# What a nanobody needs to hold a helical face of a bacterial enzyme

What makes one version of a binder better than another? The target here is 3-deoxy-manno-octulosonate cytidylyltransferase from bacteria, an enzyme that activates the sugar Kdo for building lipopolysaccharide. The binder is a nanobody. Structures and outcomes alike are computed here; no assay has tested any of them.

Target sequence: MKIGFLITARLKSSRLPFKILKDLNGKKVIERIIDRAKEVDDISEIVLCTSTNPQDKPLIDIAKKNDIYYFNGSEEDVLQRLLSASQLYSMDYIVGITADNPLFTIYYSNRIVDEFKRNNYDYIKLKGLPLGCATYGMKVKALETICAVKNIVDTEIWGPLIDRPELFNIKTIEVDQFLRRPDYRLTLDYIEDYVLLNNIYKNVPFKNVIKLYDVIDYLDQNPEIVSINSNCTQLNLDDKTLKIIEKNFLDNIKTINKIKEEIYSQ

Starting nanobody sequence: QVQLQESGGGLVQPGGSLRLSCAASGTGASLNVAGWYRQAPGKERELVASILSDGDTFYAESVEGRFTISRDNVKNTLYLQMNSLKPEDTAMYYCRDYGSKSWGQGTQVTVSS

Here is the predicted structure of the unmutated complex.
Amino acid sequence: MKIGFLITARLKSSRLPFKILKDLNGKKVIERIIDRAKEVDDISEIVLCTSTNPQDKPLIDIAKKNDIYYFNGSEEDVLQRLLSASQLYSMDYIVGITADNPLFTIYYSNRIVDEFKRNNYDYIKLKGLPLGCATYGMKVKALETICAVKNIVDTEIWGPLIDRPELFNIKTIEVDQFLRRPDYRLTLDYIEDYVLLNNIYKNVPFKNVIKLYDVIDYLDQNPEIVSINSNCTQLNLDDKTLKIIEKNFLDNIKTINKIKEEIYSQ
Amino acid sequence: QVQLQESGGGLVQPGGSLRLSCAASGTGASLNVAGWYRQAPGKERELVASILSDGDTFYAESVEGRFTISRDNVKNTLYLQMNSLKPEDTAMYYCRDYGSKSWGQGTQVTVSS
């Protein structure tokens, strides 16, 4: 059983240009993420998944400098990029994060790895963490299945494709109450996010990697810091788009099941 | 509870300067963690500059090098010095006190030839 860690990253950013190259107390955002990924146990490879766009070349250099693997693929098709990287390294399962999440959970990433070793899940999701702290777990055959059906469902948004209990064995891990802060925002999209993350990395002591519950303890004691980005909104699919996706699944469920069965029989 | 009053807006030519002020009053007014936002017609309100309790400052890329945020703790007042103003700086400017989560009413800045 081979479990990889995939980091999806692009330098293109509309709200905050080159955000993942910005400094967080002496290291770039992307370097903080790489350091955290190296602390996840029983990972065969860490792969930085970026595009073939020349703008993204610095990310390849960063991967090399930090002794991790890389994959550069489709600029537009994130799902295919993830699948191609997973297949190149012969992975059976992945744990994944996007490069705008420098405070993703190490502890629950290890729980995801443990769950794949013990059980036959297709998709593992975390519930209750601050926005930007959750990693996800996915079986590569499930990723291959959603790549094969995304044109039938007419979406490239992977959440609605994989979070289908009628197709996949799904585990939801509810996090300990100590870390349960779903109203905290610890992702990097707005400048307010950077101000808050920079403050955390400056004021929460750590040696190699910052510990998420030290961050939570700090924020609980500093509500004015929490409020820096409290008005920032996360873009979500609208209800109309979600209903169209749901209808497309229902209309095509037999074909989708046949595609899954073919992939899983290999 | 906390009241924030902006002033110093106006009409200015491109390349000109303005200094915005935000006076804080009421129970819990501190401006220890505070910022300036702006909103152009039809656009989202965006952070322009912030100042934290330790004096660290942050700026939107579009204004870095041209704008300076500062604070007078004795007067309980937040400032925004705006130099080399451009037409795209035209907006309603708002003061934000993060501790009280309060907003000011705004002051209009218009940059036109």

Residues are numbered sequentially along each chain, not by an antibody scheme.

How does the starting design sit? It lies mainly against two helical stretches of the target, one running from Ile191 to Asn203 and the other from Glu224 to Ile228. In the binder's CDR2, Leu52 and Phe58 rest on the first stretch around Val195, while Asp54 and Asp56 form salt bridges with the target's Lys202. In CDR3, Tyr98 covers the target's Ile228 and makes a backbone hydrogen bond to Ser227. Val33 in CDR1 adds contact with Glu224 and Ile228. From the framework, Tyr37 and Leu47 meet Ile191 and Glu192, and Glu44 pairs with Arg15.

## 1. Leu52 to Arg, Tyr98 to Phe, Gly99 to His

What happens when CDR2 takes Leu52 to Arg while CDR3 takes Tyr98 to Phe and Gly99 to His? Leu52 touches the target's Val195 and Asn199, Tyr98 covers Ile228, and Gly99 only grazes Glu224 and Ser227.

The edits are predicted to weaken binding greatly, so the starting design remains the best design so far. The model finds no reliable placement, which leaves no new contacts to read. A charged Arg in place of a greasy Leu beside Val195 may contribute, but the three edits cannot be separated.

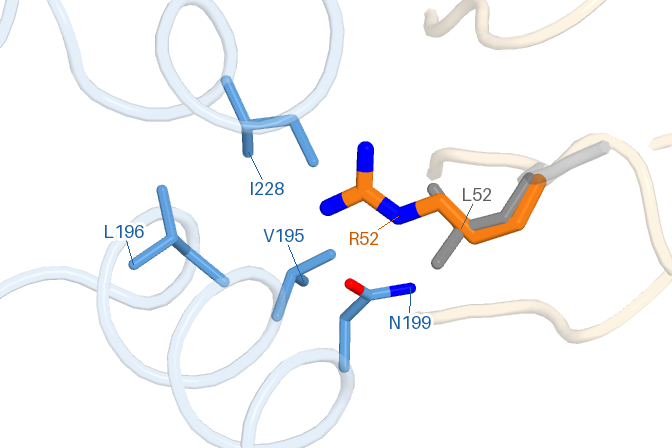
Leu52 to Arg laid onto the earlier design's pose, with the old side chain gray, the new one orange and the target's Val195, Leu196, Asn199 and Ile228 blue. Dashes in these pictures mark polar contacts in a single prediction; the description keeps to bonds found in a majority of the models.

## 2. Ser50 to Thr, Tyr98 to Pro, Gly99 to Asn

Can CDR3 take Tyr98 to Pro and Gly99 to Asn, with Ser50 to Thr in CDR2? Ser50 lightly meets the target's Val195, and Tyr98 supplies both the cover over Ile228 and the backbone bond to Ser227.

By the score this design is far inferior, and it is not carried forward. Again the binder cannot be placed with confidence. One plausible factor is that Pro lacks the aromatic ring that Tyr98 lays on Ile228, though the other edits may share the blame.

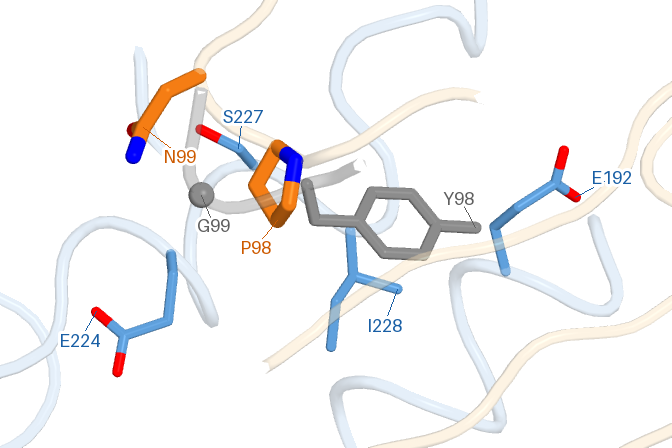
Tyr98 to Pro and Gly99 to Asn near the target's Glu192, Glu224, Ser227 and Ile228.

## 3. Gly99 to His

What does a side chain do at position 99 by itself? The edit is Gly99 to His, at a CDR3 position that makes only light contact with the target's Glu224 and Ser227.

Predicted binding is unchanged, and the best design so far stays as it is. His99 still only brushes Glu224, and the salt bridge between the binder's Glu44 and the target's Arg15 disappears from the model. Position 99 probably sits too far out for His to add much.

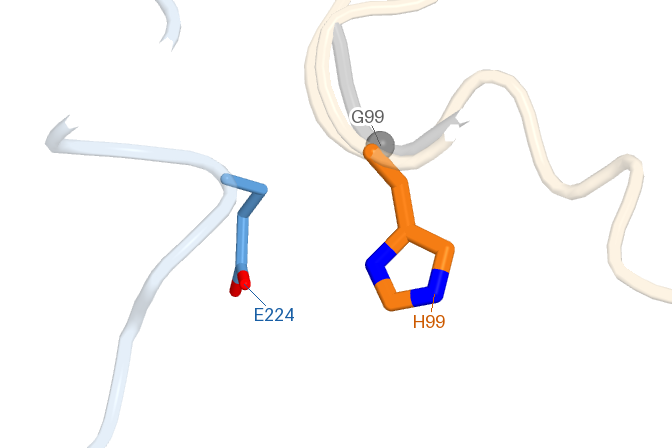
Gly99 to His beside the target's Glu224.

## 4. Tyr98 to Phe, Lys101 to Glu

Does Tyr98 need its hydroxyl, and does Lys101 need its positive charge? Here Tyr98 becomes Phe and Lys101 becomes Glu, both in CDR3. Tyr98 lies on the target's Ile228, and Lys101 rests against Ser227.

The pair leaves predicted binding about where it was, so neither edit is kept. Phe98 retains the backbone hydrogen bond to Ser227 and the cover over Ile228, while Glu101 hydrogen-bonds to Ser227 and Ser230. The likely lesson is that the ring, present in both Tyr and Phe, matters more here than the hydroxyl.

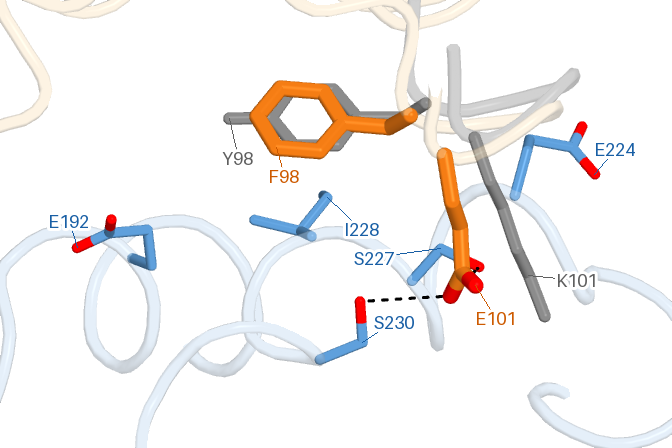
Tyr98 to Phe and Lys101 to Glu near the target's Glu192, Glu224, Ser227, Ile228 and Ser230.

## 5. Gly99 to Ala, Lys101 to Glu

What if Lys101 to Glu comes instead with Gly99 to Ala, leaving Tyr98 alone? Gly99 grazes the target's Glu224 and Ser227, and Lys101 sits against Ser227.

The modelled interaction gets weaker, and the starting design is still the one to beat. Ala99 touches the same two residues as Gly99, and Glu101 stays against Ser227. The binder's Arg96 gains a hydrogen bond to Ser230, while Glu44 loses its salt bridge with Arg15. These contacts do not clearly explain the drop, since Gly99 to His lost the same salt bridge at no predicted cost.

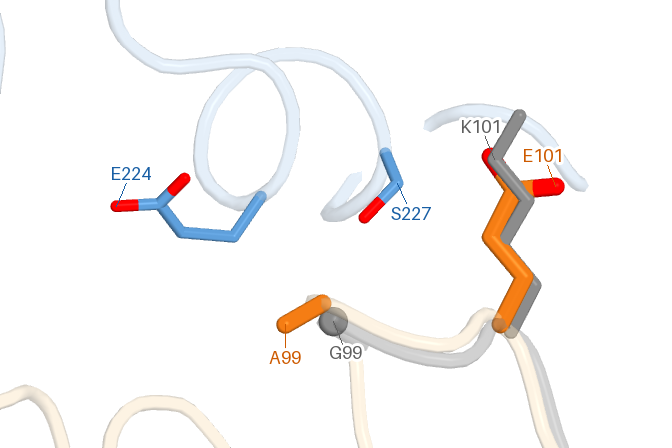
Lys101 to Glu and Gly99 to Ala near the target's Glu224 and Ser227.

## 6. Asp56 to Pro, Tyr98 to Val

Can smaller nonpolar residues serve at two contact positions at once? Asp56 in CDR2, which forms a salt bridge with the target's Lys202, becomes Pro. Tyr98 in CDR3, which covers Ile228, becomes Val.

The two edits are predicted to destabilize the complex severely, and they are dropped. No dependable pose emerges. Pro cannot pair with the charge on Lys202, and Val offers Ile228 less surface than an aromatic ring; either loss, or both, could be responsible.

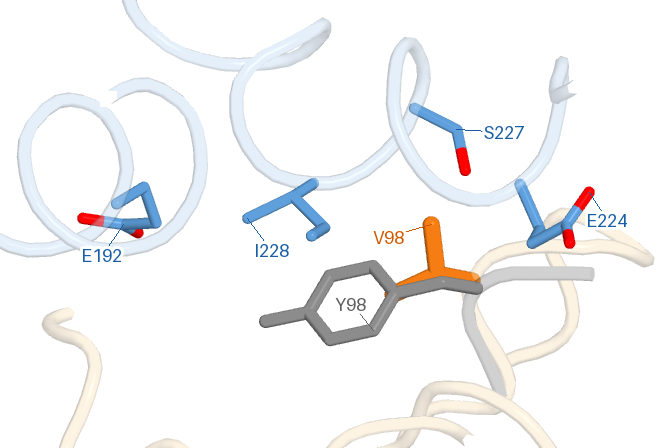
Tyr98 to Val laid onto the earlier design's pose, near the target's Glu192, Glu224, Ser227 and Ile228.

## 7. Asp56 to Asn, Tyr98 to Phe, Gly99 to Ala

What if the change at 56 keeps a polar side chain but removes its charge? Asp56, paired with the target's Lys202, becomes Asn, alongside Tyr98 to Phe over Ile228 and Gly99 to Ala near Glu224.

Predicted binding is improved, and this becomes the best design so far, with all three edits carried forward. Asn56 hydrogen-bonds to Lys202, Phe98 keeps its place on Ile228 and its backbone bond to Ser227, and Leu52 now reaches Ile228 too. Asp54 trades its salt bridge with Lys202 for a hydrogen bond to Asn203, and Glu44 loses Arg15. Perhaps the extra nonpolar contact outweighs the lost charge pairs, but no single edit can claim the gain.

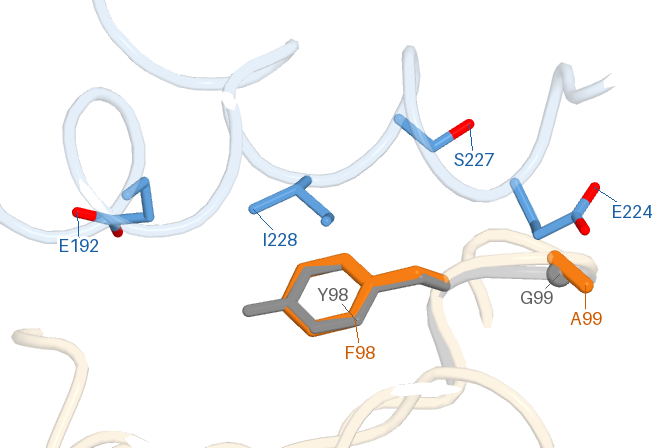
Tyr98 to Phe and Gly99 to Ala near the target's Glu192, Glu224, Ser227 and Ile228.

## 8. Asn56 to Trp, Lys101 to Leu

Would larger or greasier side chains do more? Asn56, hydrogen-bonded to the target's Lys202, becomes Trp, and Lys101, resting on Ser227, becomes Leu.

By the score the result is far inferior, and the best design so far holds its place. Trp56 lies against Asn198 and Lys202, and Leu101 still meets Ser227, but Leu52 loses Ile228 and Phe58 shifts from Asn198 toward Ile191. A likely factor is that bulky Trp gives up the hydrogen bond to Lys202, though Leu101 may also play a part.

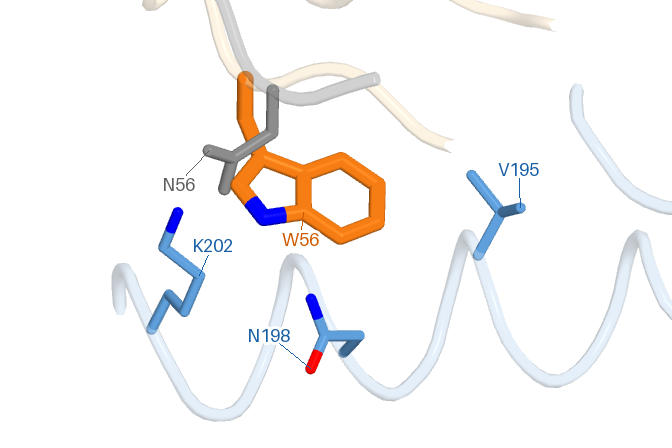
Asn56 to Trp near the target's Val195, Asn198 and Lys202.

## 9. Val33 to Ala

How much does the side chain at position 33 contribute? Val33 in CDR1 touches the target's Glu224, Ile225 and Ile228, and the edit trims it to Ala.

Predicted binding is unchanged, so Val33 stays. Ala33 touches only Glu224, as expected of a smaller side chain. Phe58 moves from Asn198 to Ile191, and Phe98 no longer lies on Ser227. The lost Val contacts seem to be worth little in this setting.

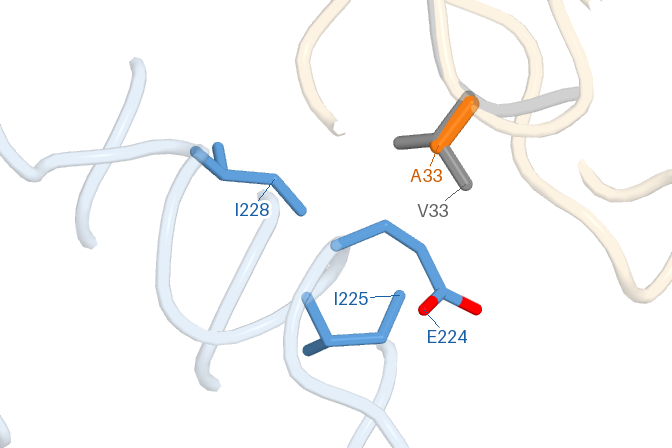
Val33 to Ala near the target's Glu224, Ile225 and Ile228.

## 10. Thr57 to Arg

Can a long, charged side chain find a partner from position 57? Thr57 belongs to CDR2 but has no steady contact with the target, and the edit makes it Arg.

The score barely moves, and the edit is not adopted. Arg57 finds no steady partner either, which probably explains the indifference.

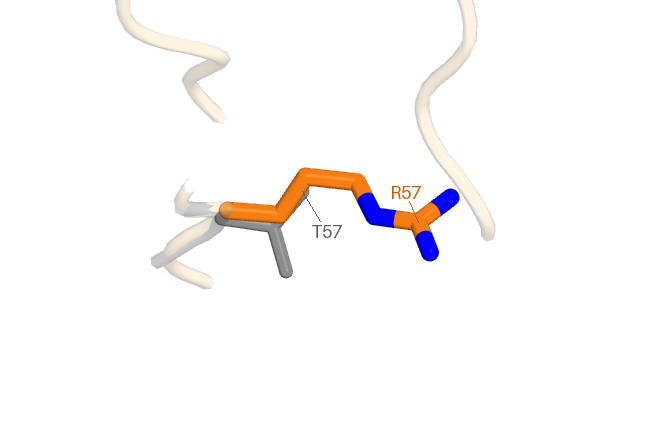
Thr57 to Arg, with no target residue close enough to be drawn.

## 11. Leu52 to Ala, Tyr59 to His

Is Leu52 as easy to trim as Val33? It becomes Ala, together with Tyr59 to His, also in CDR2. Leu52 touches the target's Val195, Asn199 and Ile228; Tyr59 just reaches Ile191.

The modelled interaction becomes much weaker, and the best design so far is untouched. The binder no longer settles into a trustworthy position. Ala is probably too small to fill Leu52's place between the two helical stretches, although the Tyr59 edit is not ruled out as a cause.

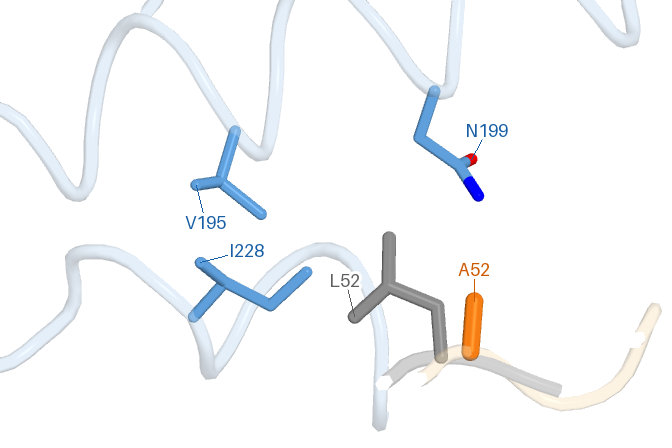
Leu52 to Ala near the target's Val195, Asn199 and Ile228.

## 12. Phe58 to Ile, Lys101 to Glu

Must position 58 be aromatic? Phe58 in CDR2 lies on the target's Tyr194, Val195 and Asn198, and it becomes Ile. Lys101, against Ser227, becomes Glu.

This pair is predicted to strengthen binding, and both edits join the best design so far. Ile58 keeps all three neighbors, Ser50 now touches Val195, and Glu101 hydrogen-bonds to Ser227, while Phe98 gives up its backbone bond to that same residue. The smaller Ile may let Ser50 come closer, but the two edits share the credit.

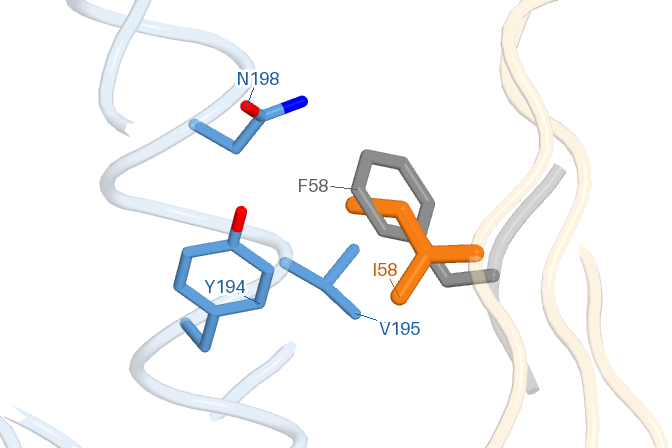
Phe58 to Ile near the target's Tyr194, Val195 and Asn198.

## 13. Val33 to Ala

Does an edit have the same effect once its surroundings change? Val33 to Ala returns, now beside Ile58 and Glu101. Val33 again touches the target's Glu224, Ile225 and Ile228.

This time the edit is superior by the score, and Ala33 is carried forward. Ala33 itself only skims Glu224. The binder's Arg96, however, now hydrogen-bonds to the backbone of Ser227 and Ile228 and to Ser230. The smaller residue may leave Arg96 more room, a benefit that did not appear in the earlier setting.

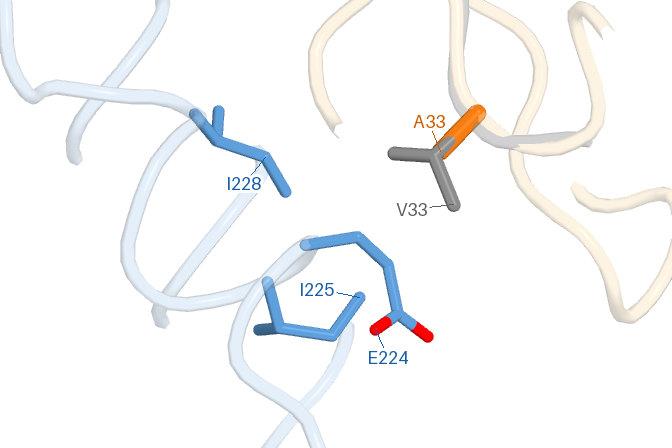
Val33 to Ala near the target's Glu224, Ile225 and Ile228.

## 14. Asp54 to Tyr

Can an aromatic residue replace the acid at position 54? Asp54 in CDR2 hydrogen-bonds to the target's Asn203, and the edit makes it Tyr.

The complex is predicted to be strongly destabilized, and Asp54 remains. No believable pose survives. Tyr is much larger than Asp and carries no charge, so it probably suits this polar corner, with Asn203 and Lys202 close by, poorly.

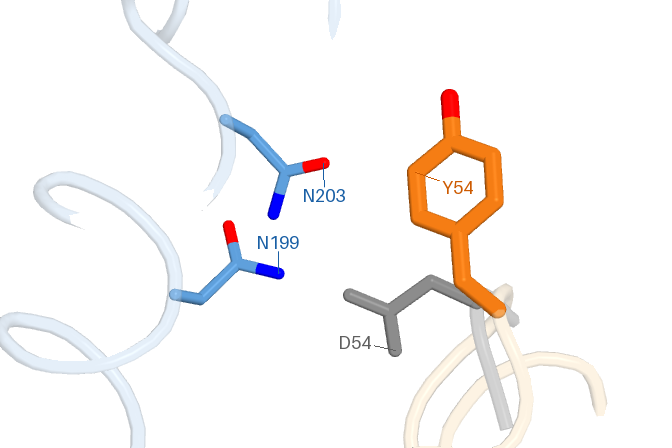
Asp54 to Tyr laid onto the earlier design's pose, near the target's Asn199 and Asn203.

## 15. Asn56 to Asp, Ile58 to Phe

What if two CDR2 positions go back to their starting residues? Asn56, hydrogen-bonded to the target's Asn198 and Lys202, becomes Asp. Ile58, lying on Tyr194, Val195 and Asn198, becomes Phe.

Predicted binding is sharply reduced, and the reversal is rejected. Asp56 regains a salt bridge with Lys202 and Phe58 reaches Ile191, yet the contacts to Asn198 go, along with Ser50's touch on Val195 and Asp54's bond to Asn203. It seems one charge pair does not repay those losses, though which edit costs more is unclear.

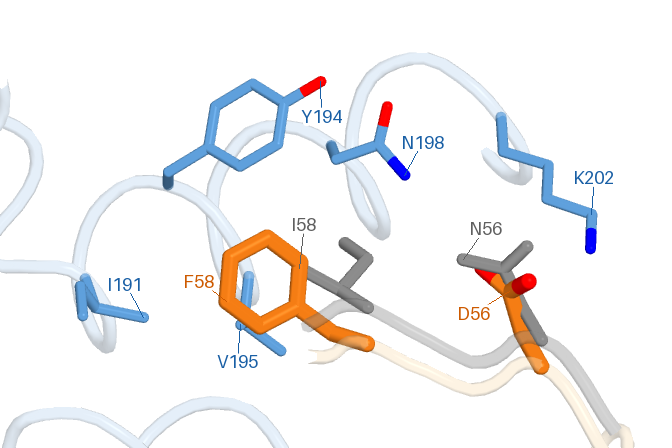
Ile58 to Phe and Asn56 to Asp near the target's Ile191, Tyr194, Val195, Asn198 and Lys202.

## 16. Phe98 to Ser

What does the ring at position 98 do when it is tested alone? Phe98 in CDR3 covers the target's Ile228, and the edit makes it Ser.

The modelled interaction is far weaker, and Phe98 stays. The pose can no longer be trusted. Small, polar Ser cannot replace the nonpolar cover over Ile228, which is the likely reason.

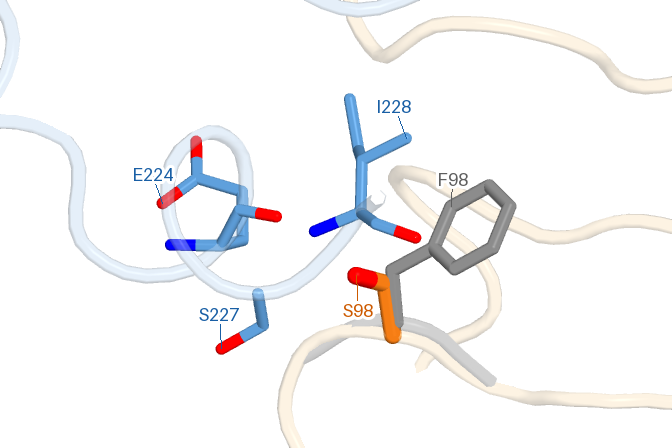
Phe98 to Ser laid onto the earlier design's pose, near the target's Glu224, Ser227 and Ile228.

## 17. Ile58 to Met

Will any nonpolar side chain do at position 58? Ile58 lies on the target's Tyr194, Val195 and Asn198, and it becomes Met.

The edit is predicted to weaken binding, so Ile58 is retained. Met58 touches the same three residues, but Ser50 loses Val195 and Asn56 loses its hydrogen bond to Asn198. Longer, more flexible Met may fit this spot less neatly than compact Ile.

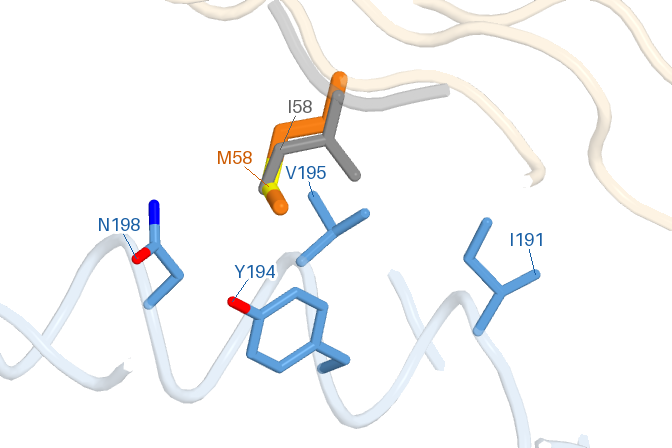
Ile58 to Met near the target's Ile191, Tyr194, Val195 and Asn198.

## The best design and what the target wants

The best design overall is the one carrying Ala33, Asn56, Ile58, Phe98, Ala99 and Glu101. By the score it is far superior to the starting design, and its modelled interface is confident.

Final nanobody sequence: QVQLQESGGGLVQPGGSLRLSCAASGTGASLNAAGWYRQAPGKERELVASILSDGNTIYAESVEGRFTISRDNVKNTLYLQMNSLKPEDTAMYYCRDFASESWGQGTQVTVSS

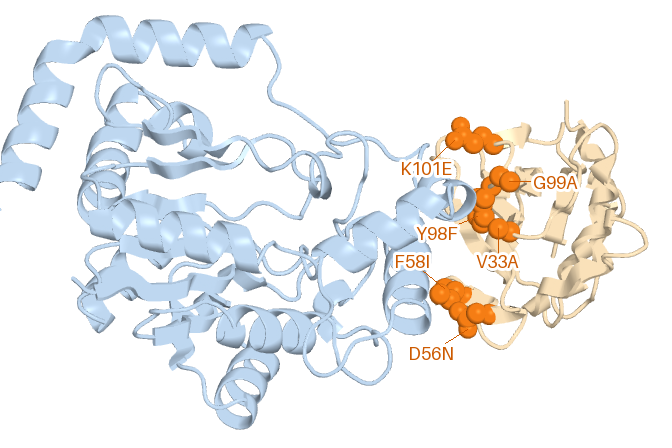
The whole final complex, with the target pale blue, the binder pale orange and the side chains that differ from the start shown as orange spheres.

What, then, does this target want from a binder? The predictions favor a nonpolar core with polar partners around it. At 98, an aromatic residue over the target's Ile228 looks essential: Phe serves well, while Ser fails alone and Pro and Val fail in company. At 52, the predictions favor keeping Leu against Val195, Asn199 and Ile228, since designs with Arg or Ala there collapse, though always with other edits present. At 58, compact Ile is preferred to Met, and probably to Phe.

Around that core, Asp54 is best kept near Asn203, at least in preference to Tyr. Position 56 appears to want Asn, which can hydrogen-bond to both Asn198 and Lys202; designs with Pro, Trp or a return to Asp there fare much worse, each alongside a second edit. Glu101 can bond to Ser227 and Ser230, but its value depends on its company. Ala33 helps only in the later setting, where Arg96 gains its bonds to the second helical stretch and the loop beyond it.

What is best avoided? The predictions speak against losing the ring at 98, shrinking or charging 52, and putting bulk at 54 or 56. They promise little from 57, which reaches nothing, or from His at 99. They also suggest retesting a neutral edit once its neighbors change.